Nanobody substitutions against a CUB domain of human cubilin

An asparagine on an exposed strand stands out at this site on a CUB domain of human cubilin, since it offers hydrogen bonds through both its backbone and its side chain. The starting nanobody lies against that strand. The structures and binding effects described here come from computation, and none is an experimental result.

Target sequence: CGGNVYIHDADSAGYVTSPNHPHNYPPHADCIWILAAPPETRIQLQFEDRFDIEVTPNCTSNYLELRDGVDSDAPILSKFCGTSLPSSQWSSGEVMYLRFRSDNSPTHVGFKAKYSIA

Starting nanobody: EVQLVESGGGLVQPGGSLTLSCAASGFTVSSNYMAWYRQAPGKKRELVAGINSGGSTYYMDSVKGRFTISRDNAKNSVYLQMNSLRAEDTAVYYCATLRIYRRRGSPRLILDQLWGQGTLVTVSS

Computed backbone of the complex, before any changes:
Amino acid sequence: CGGNVYIHDADSAGYVTSPNHPHNYPPHADCIWILAAPPETRIQLQFEDRFDIEVTPNCTSNYLELRDGVDSDAPILSKFCGTSLPSSQWSSGEVMYLRFRSDNSPTHVGFKAKYSIA
Amino acid sequence: EVQLVESGGGLVQPGGSLTLSCAASGFTVSSNYMAWYRQAPGKKRELVAGINSGGSTYYMDSVKGRFTISRDNAKNSVYLQMNSLRAEDTAVYYCATLRIYRRRGSPRLILDQLWGQGTLVTVSS
């Protein structure tokens, strides 16, 4: 799971999902995506369908984390768990970092996010 | 050490077919954006086809329906199947990927494209 994605142009939208989607995500997932886009563009994530990541205090064990940059040292955009569908998320520039983590026994569907550029 | 090695180029007649191969080492093709570019003499290098880590593909308009990009995760390789070749497809073809690295002595990470050495395709009668 995870991987690098280049979003070539406005017609090159695609999807990032939790593993096994639309089935429940597996235990012990640690998926990292780096989304990249052309210079002078920004990346949008739009969440679709059901969002369901097991709730833990402060989303410490199961989460989707977004960062505005290329790695885990980049500024955090958002960190999600629970069942509320997140609003659209935007990078400030041409790169966005995503990390999905799960613990021992998840029984939740996870997420589906559409990436695009503007 | 990250490397990309292209092969499969050669001389072919118009209407013919070739399969280009790109063997990757130092990283996993299934986890990366992989692309084929080409450069004809006196022209700018142009994107021909791409495949994202999730499997989505992109093609430039002039090759849609004629070229197919694919990957073989077991061989850690990317392919470009070129059919119905035309004289204007004559170029050096390059395999490429996105690379994130730290330049020696710098604290800043760089997001850049890594290229192979290229393989020449000549379409001529």
């Amino acid at each position: 799971c995870g991987g690098n994605v280049y979003i070539h142009d406005a017609d090159s939208a695609g999807y990032v999902t939790s593993p096994n989607h639309p089935h429940n995500y597996p235990p012990h997932a640690d998926c990292i995506w780096i989304l990249a886009a052309p210079p002078e563009t920004r990346i949008q994530l739009q969440f679709e369908d059901r969002f369901d990541i097991e709730v833990t205090p402060n989303c410490t064990s199961n989460y989707l984390e977004l960062r505005d940059g290329v790695d885990s040292d980049a500024p955090i955009l958002s960190k999600f768990c629970g069942t509320s569908l997140p609003s659209s998320q935007w990078s400030s520039g041409e790169v966005m970092y995503l990390r999905f983590r799960s613990d021992n026994s998840p029984t939740h569907v996870g997420f589906k996010a559409k990436y695009s550029i503007a | 050490e990250v490397q990309l090695v292209e092969s499969g180029g050669g001389l072919v007649q118009p209407g013919g077919s070739l399969t280009l191969s790109c063997a990757a080492s130092g990283f996993t093709v299934s986890s990366n954006y992989m692309a084929w570019y080409r450069q004809a003499p006196g022209k700018k290098r142009e994107l021909v086809a791409g495949i994202n880590s999730g499997g989505s593909t992109y093609y430039m308009d002039s090759v849609k329906g004629r070229f197919t990009i694919s990957r073989d995760n077991a061989k850690n390789s990317v392919y470009l199947q070129m059919n119905s070749l035309r004289a204007e497809d004559t170029a050096v073809y390059y395999c490429a990927t996105l690379r994130i690295y730290r330049r020696r002595g710098s604290p800043r990470l760089i997001l850049d494209q890594l290229w192979g050495q290229g393989t020449l395709v000549t379409v001529s009668s």

Numbering is sequential along each chain and follows no antibody scheme. Residues belong to the binder unless marked as the target's. Initially, S31, N32 and Y33 in CDR1 and S53 in CDR2 hydrogen-bond to that asparagine, target N4. Y33 and L98 rest against target Y6, L47 and Y58 meet target H8, and CDR3 reaches target I34, V70 and D71. Each mutant is compared with the parent sequence, meaning the best design up to that point.

L111F changes a CDR3 leucine that only grazes target A36 and V95. The mutant is predicted to bind more tightly and becomes the parent sequence. F111 lies against target E94, while R102 gains a salt bridge to target D71 and I100 loses its packing on target I34. The larger ring probably reaches a surface that leucine covers poorly.

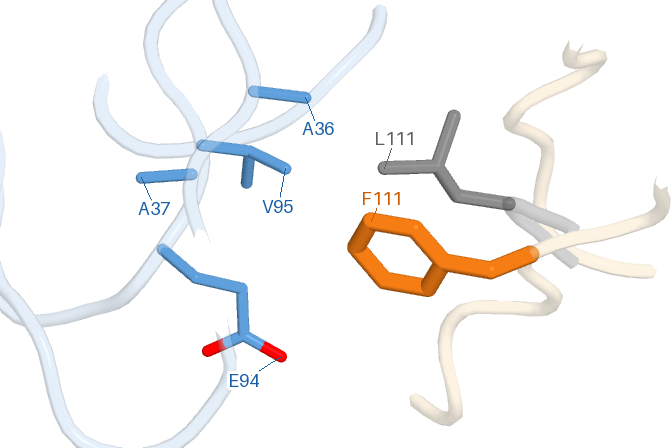
L111F beside target A36, A37, E94 and V95, with the old side chain in gray, the new one in orange and target residues in blue. Throughout, dashed lines are the polar contacts of just the one model drawn; a bond that most other predictions lack is treated as absent in the text.

S31N/S56T alters a CDR1 serine that bonds backbone to backbone with target N4 and a CDR2 serine that brushes target Y115. It is a poorer predicted binder and is dropped. N31 keeps the backbone bond, and T56 makes only faint contact with target A13, G14 and Y115. These contacts do not explain the decline.

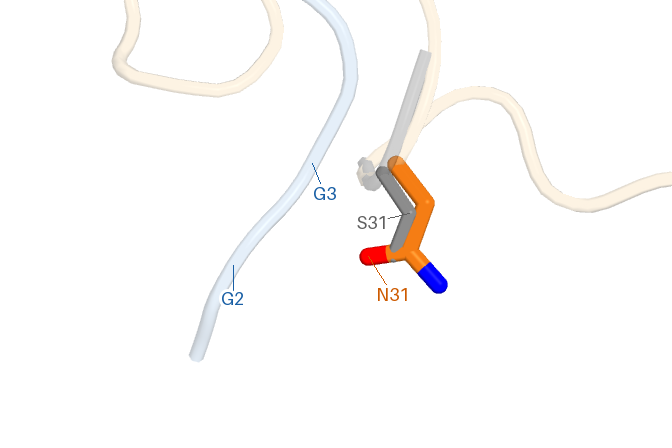
S31N with target G2 and G3.

N52Y/R102G replaces a CDR2 asparagine that sits against target V5 and bonds to the backbone of target Y6, along with a CDR3 arginine that forms salt bridges with target D71 and D73. Predicted binding is far weaker, so the parent sequence stays. The mutant has no reliable placement on the target. Tyrosine may be too bulky beside the strand, and glycine removes a charge and may loosen the loop, but the effects cannot be separated.

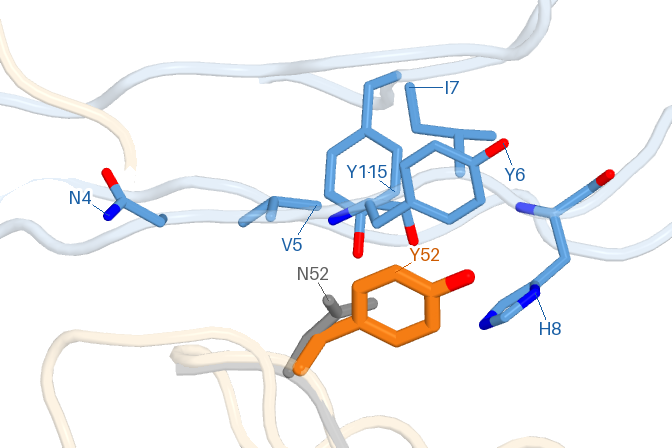
N52Y laid onto the parent's pose, with target N4, V5, Y6, I7, H8 and Y115.

I100Q/F111K changes two CDR3 residues: I100 lightly touches target A36, V70 and V95, and F111 rests on target E94. This mutant is a much poorer predicted binder and is set aside. Its position on the target is uncertain. Lysine might seem a natural partner for glutamate, but the neighbouring surface is largely nonpolar and may be ill suited to two polar replacements.

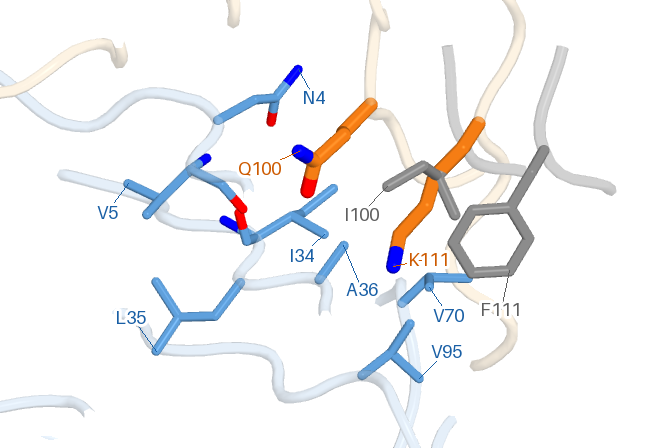
I100Q/F111K laid onto the parent's pose, with target N4, V5, I34, L35, A36, V70 and V95.

Y33D/F111V exchanges the CDR1 tyrosine that lies against target Y6 and H8 and hydrogen-bonds to the latter, together with the phenylalanine at target E94. The result is predicted to bind far more weakly and is not kept. No dependable complex emerges. Both new side chains are shorter, so lost aromatic packing is a plausible cause, perhaps worsened by burying the aspartate's charge.

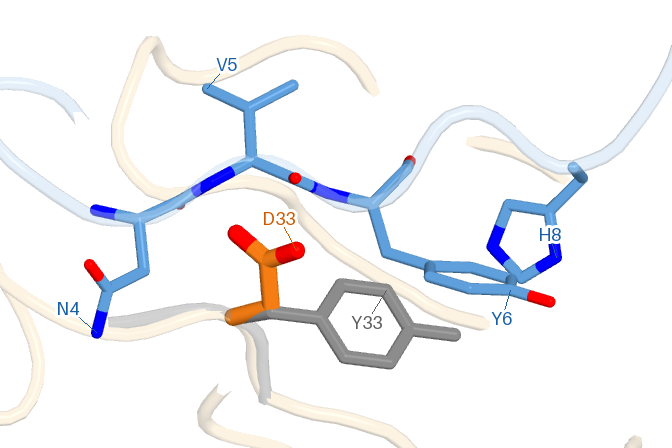
Y33D laid onto the parent's pose, with target N4, V5, Y6 and H8.

S31N/Y33L again replaces the tyrosine at target Y6 and H8, this time with the serine whose backbone pairs with target N4. The parent sequence stays, as the mutant is a far poorer predicted binder. Its contacts cannot be assigned with confidence. Leucine is nonpolar but lacks the flat ring and hydroxyl, which may matter here, although S31N could contribute.

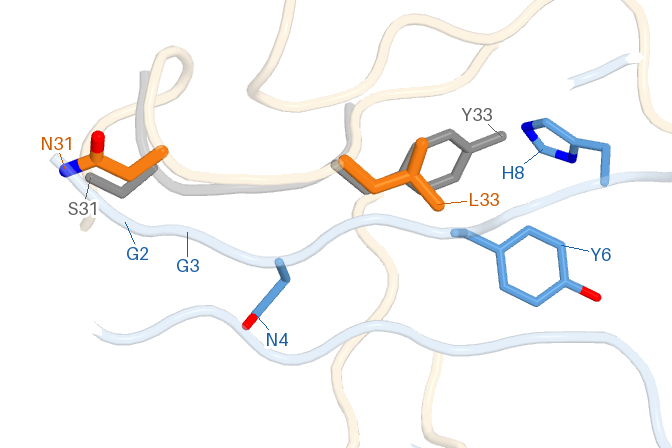
S31N/Y33L with target G2, G3, N4, Y6 and H8.

Y33W/N52R changes both the tyrosine against target Y6 and H8 and the asparagine against target V5 and Y6. It is predicted to bind much more weakly and is discarded. There is no trustworthy pose to inspect. Both substitutions add bulk where the binder lies close to the strand, so crowding is possible at either position.

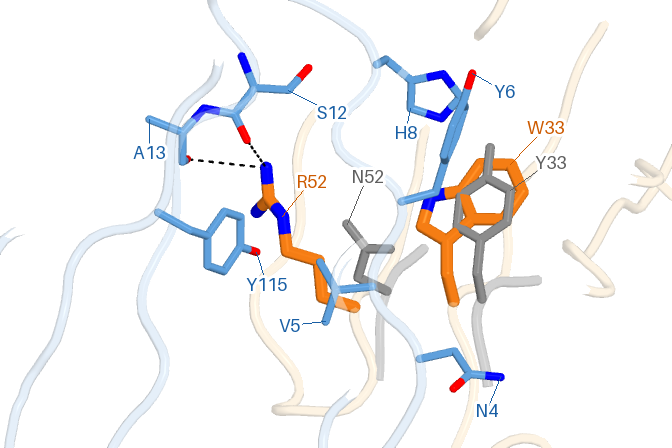
Y33W/N52R with target N4, V5, Y6, H8, S12, A13 and Y115.

N52F/I100L replaces the asparagine bonded to the backbone of target Y6 and the isoleucine that skims target A36, V70 and V95. A far poorer predicted binder results, and neither substitution is kept. The binding arrangement is again unresolved. Phenylalanine cannot supply the asparagine's side-chain hydrogen bond, which makes it a likely cause, though the milder I100L is not cleared.

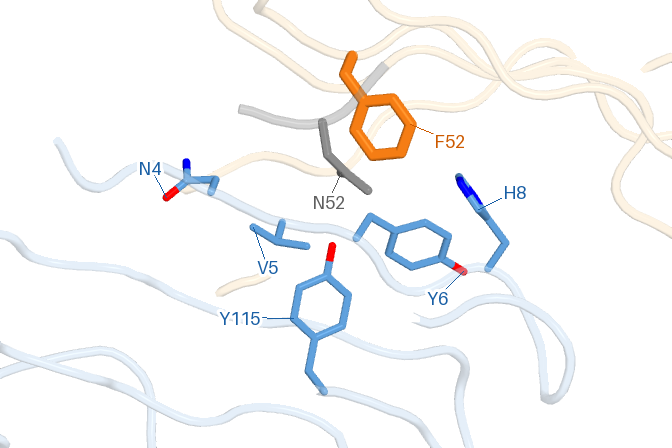
N52F with target N4, V5, Y6, H8 and Y115.

S31N/Q113L alters the serine paired with the backbone of target N4 and a CDR3 glutamine with no lasting target contact. This mutant is a better predicted binder, and both substitutions join L111F in the parent sequence. N31 keeps the backbone bond, and L113 settles against target Y6. N32 gains packing and Y33 a backbone bond with target N4, while N52 gains a hydrogen bond to target Y115. Lost are the Y33 bond to target H8, the S53 backbone pairing with target N4 and the R102 salt bridge to target D71. Leucine against an aromatic ring is a plausible source of the gain, but it is not tested alone.

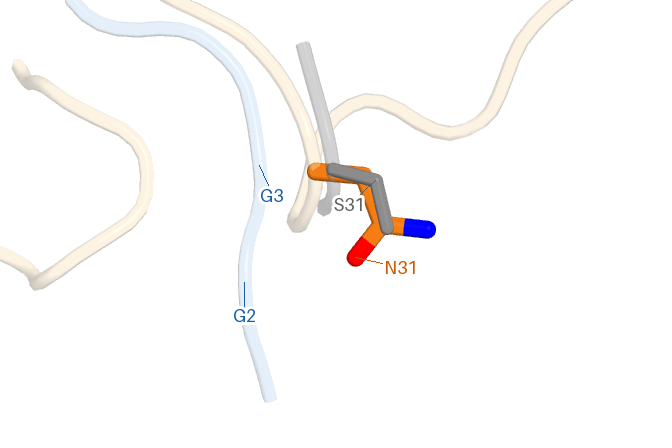
S31N near target G2 and G3.

G54V adds a side chain at a CDR2 position that has no consistent contact with the target. The mutant is predicted to bind far more weakly and is dropped. V54 does lie against target V5 and Y115, and S53, S56 and L98 gain contacts. However, the N32 packing and Y33 backbone bond at target N4 disappear, as does the S56 bond to the backbone of target Y15. Glycine may permit a loop shape or close approach that valine disturbs, at a cost the added contacts do not repay.

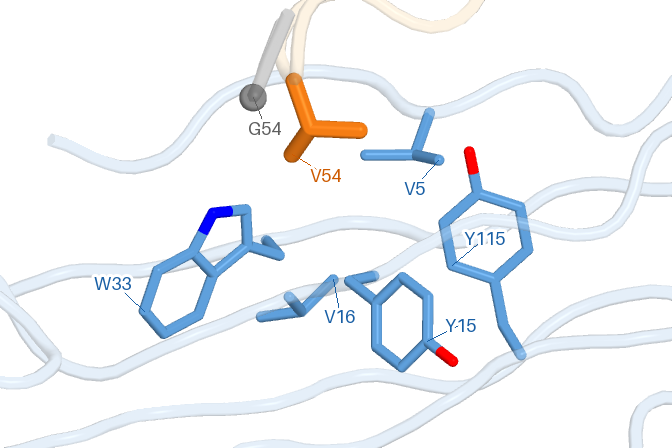
G54V with target V5, Y15, V16, W33 and Y115.

N32T/F111L changes the CDR1 asparagine that both bonds to and lies against target N4, and the phenylalanine that now covers target A36, E94 and V95. It is a much poorer predicted binder, leaving the parent sequence unchanged. T32 merely brushes target N4, and L111 does the same at target A36. N52, S56 and Y58 also lose contacts with target Y115, Y15 and D11, respectively. Two separate parts of the interface appear to loosen together.

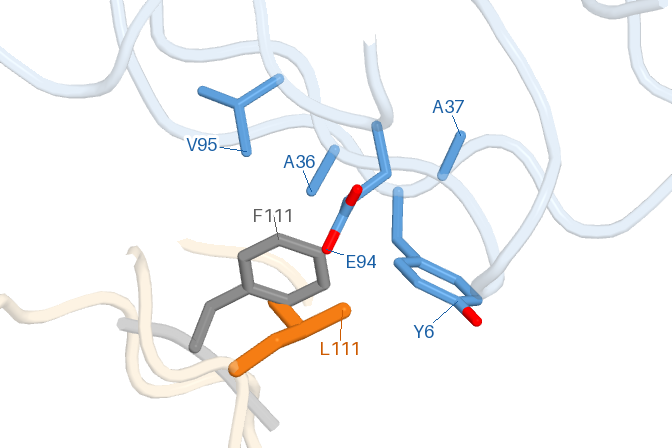
F111L with target Y6, A36, A37, E94 and V95.

I110T replaces a CDR3 isoleucine that makes no persistent target contact. Predicted binding is about the same, and the parent sequence is retained. T110 just reaches target V70, which suggests that this side chain contributes little to the interface.

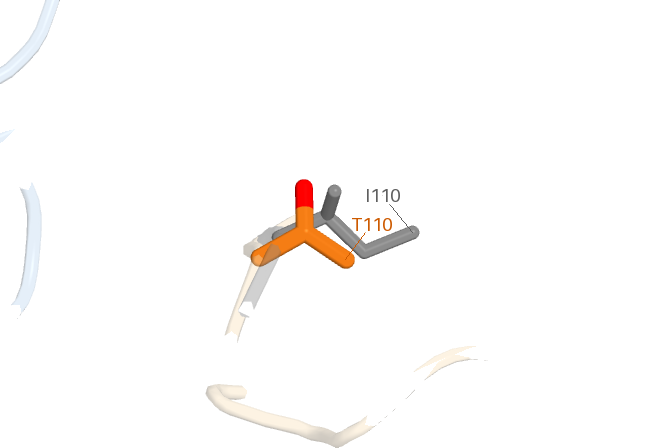
I110T, with no target residue close enough to be drawn.

R99W changes another CDR3 residue without a stable contact on the target. This mutant is predicted to bind far more weakly and is not carried forward. W99 also stays off the target, and S56 loses its bond to the backbone of target Y15. The contacts do not account for so large an effect, although tryptophan might alter how CDR3 folds against the nanobody.

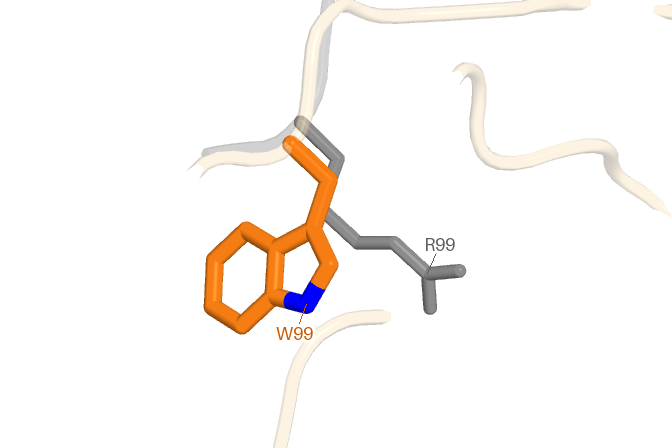
R99W, with no target residue near enough to appear.

N31S/S56T restores serine where N31 pairs with the backbone of target N4, and replaces the serine bonded to the backbone of target Y15. The combination is a far poorer predicted binder and is set aside. S31 keeps its backbone bond, but T56 only grazes target Y115, and L113 comes away from target Y6. S56T has now accompanied a decline with either residue at position 31, so its extra methyl group may fit badly.

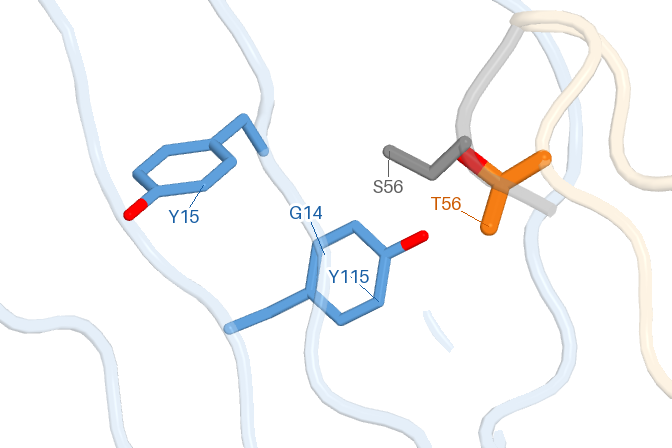
S56T with target G14, Y15 and Y115.

Y58L replaces a CDR2 tyrosine that now rests against target D11 and S12. Binding is predicted to be much weaker, and the parent sequence stays. The mutant cannot be placed reliably on the target. A wholly nonpolar side chain may be a poor neighbour for this polar target loop.

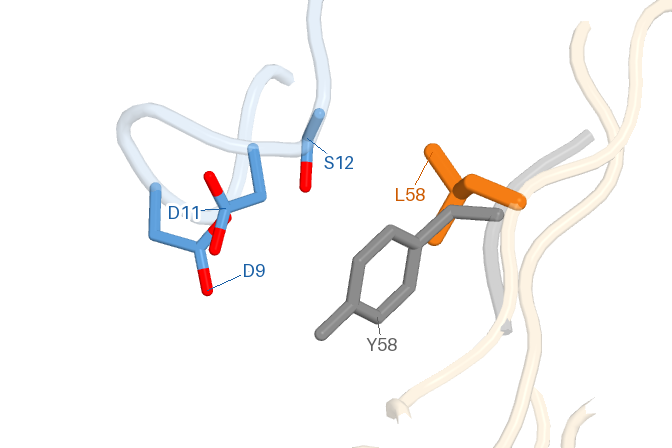
Y58L laid onto the parent's pose, with target D9, D11 and S12.

N31S/I110V changes the asparagine paired with the backbone of target N4 and the CDR3 isoleucine that lacks a regular target partner. The mutant is predicted to bind about as tightly as the parent sequence, which is kept. S31 preserves the backbone bond, and V110 stays clear of the target. A bond made through the backbone can probably tolerate either small polar side chain.

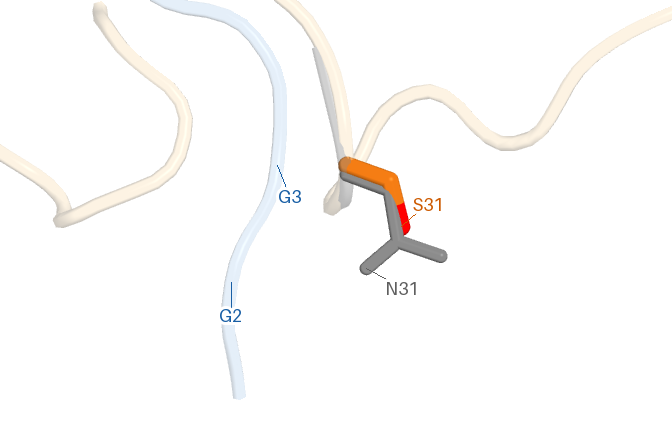
N31S with target G2 and G3.

Y58N/L109R replaces the tyrosine against target D11 and S12 and a CDR3 leucine against target V70. It is a better predicted binder and becomes the parent sequence. N58 lies against target S12 and hydrogen-bonds to it. R109 runs along target V70 and D71, making a backbone hydrogen bond and a salt bridge with the aspartate. Asparagine offers polarity that leucine at position 58 lacks, while arginine keeps nonpolar contact and adds a complementary charge. Either or both may produce the gain.

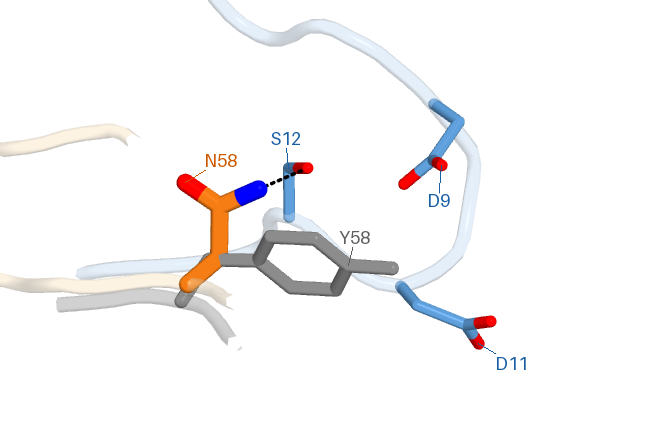
Y58N with target D9, D11 and S12.

The best design overall carries S31N/Y58N/L109R/L111F/Q113L. It is predicted to bind far more tightly than the starting nanobody, and its interface is modelled with confidence.

Final nanobody: EVQLVESGGGLVQPGGSLTLSCAASGFTVSNNYMAWYRQAPGKKRELVAGINSGGSTNYMDSVKGRFTISRDNAKNSVYLQMNSLRAEDTAVYYCATLRIYRRRGSPRRIFDLLWGQGTLVTVSS

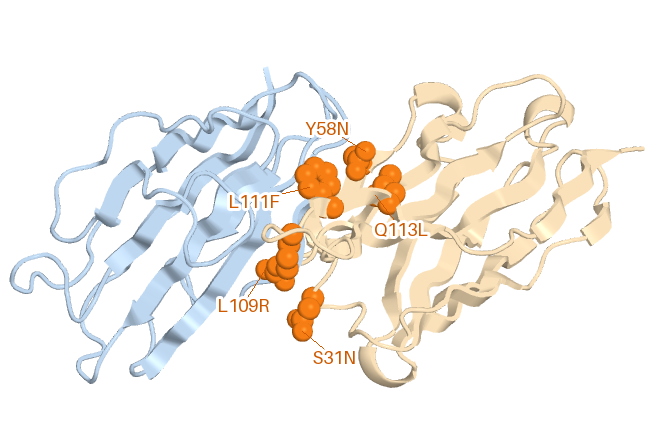
The whole final complex, with the target in pale blue, the binder in pale orange and side chains that differ from the start as orange spheres.

The predictions favor a binder that follows the target's G3 to H8 stretch closely. N31, N32, Y33 and S53 hydrogen-bond to target N4, largely through backbone atoms, and N52 links the backbone of target Y6 with target Y115. Y33 and L113 cover target Y6, while framework Y37 and L47 meet target H8. Asparagine at 32 and 52 and tyrosine at 33 look worth preserving, though their replacements all come paired with other substitutions. Position 31 appears to accept serine or asparagine, and position 110 tolerates modest changes.

Around that core, the predictions favor nonpolar CDR3 side chains: L98 at target N4 and A36, I100 at target I34, and especially phenylalanine over leucine at 111, beside target A36 and E94. The target's loops appear to suit a side chain able to hydrogen-bond at 58, near target S12, and a long, positive one at 109, near target D71. The predictions argue against bulky residues at 52, valine in place of G54, leucine at 58, tryptophan at 99 and probably threonine at 56. As G54 and R99 show, a residue without a direct target contact can still matter greatly to predicted binding.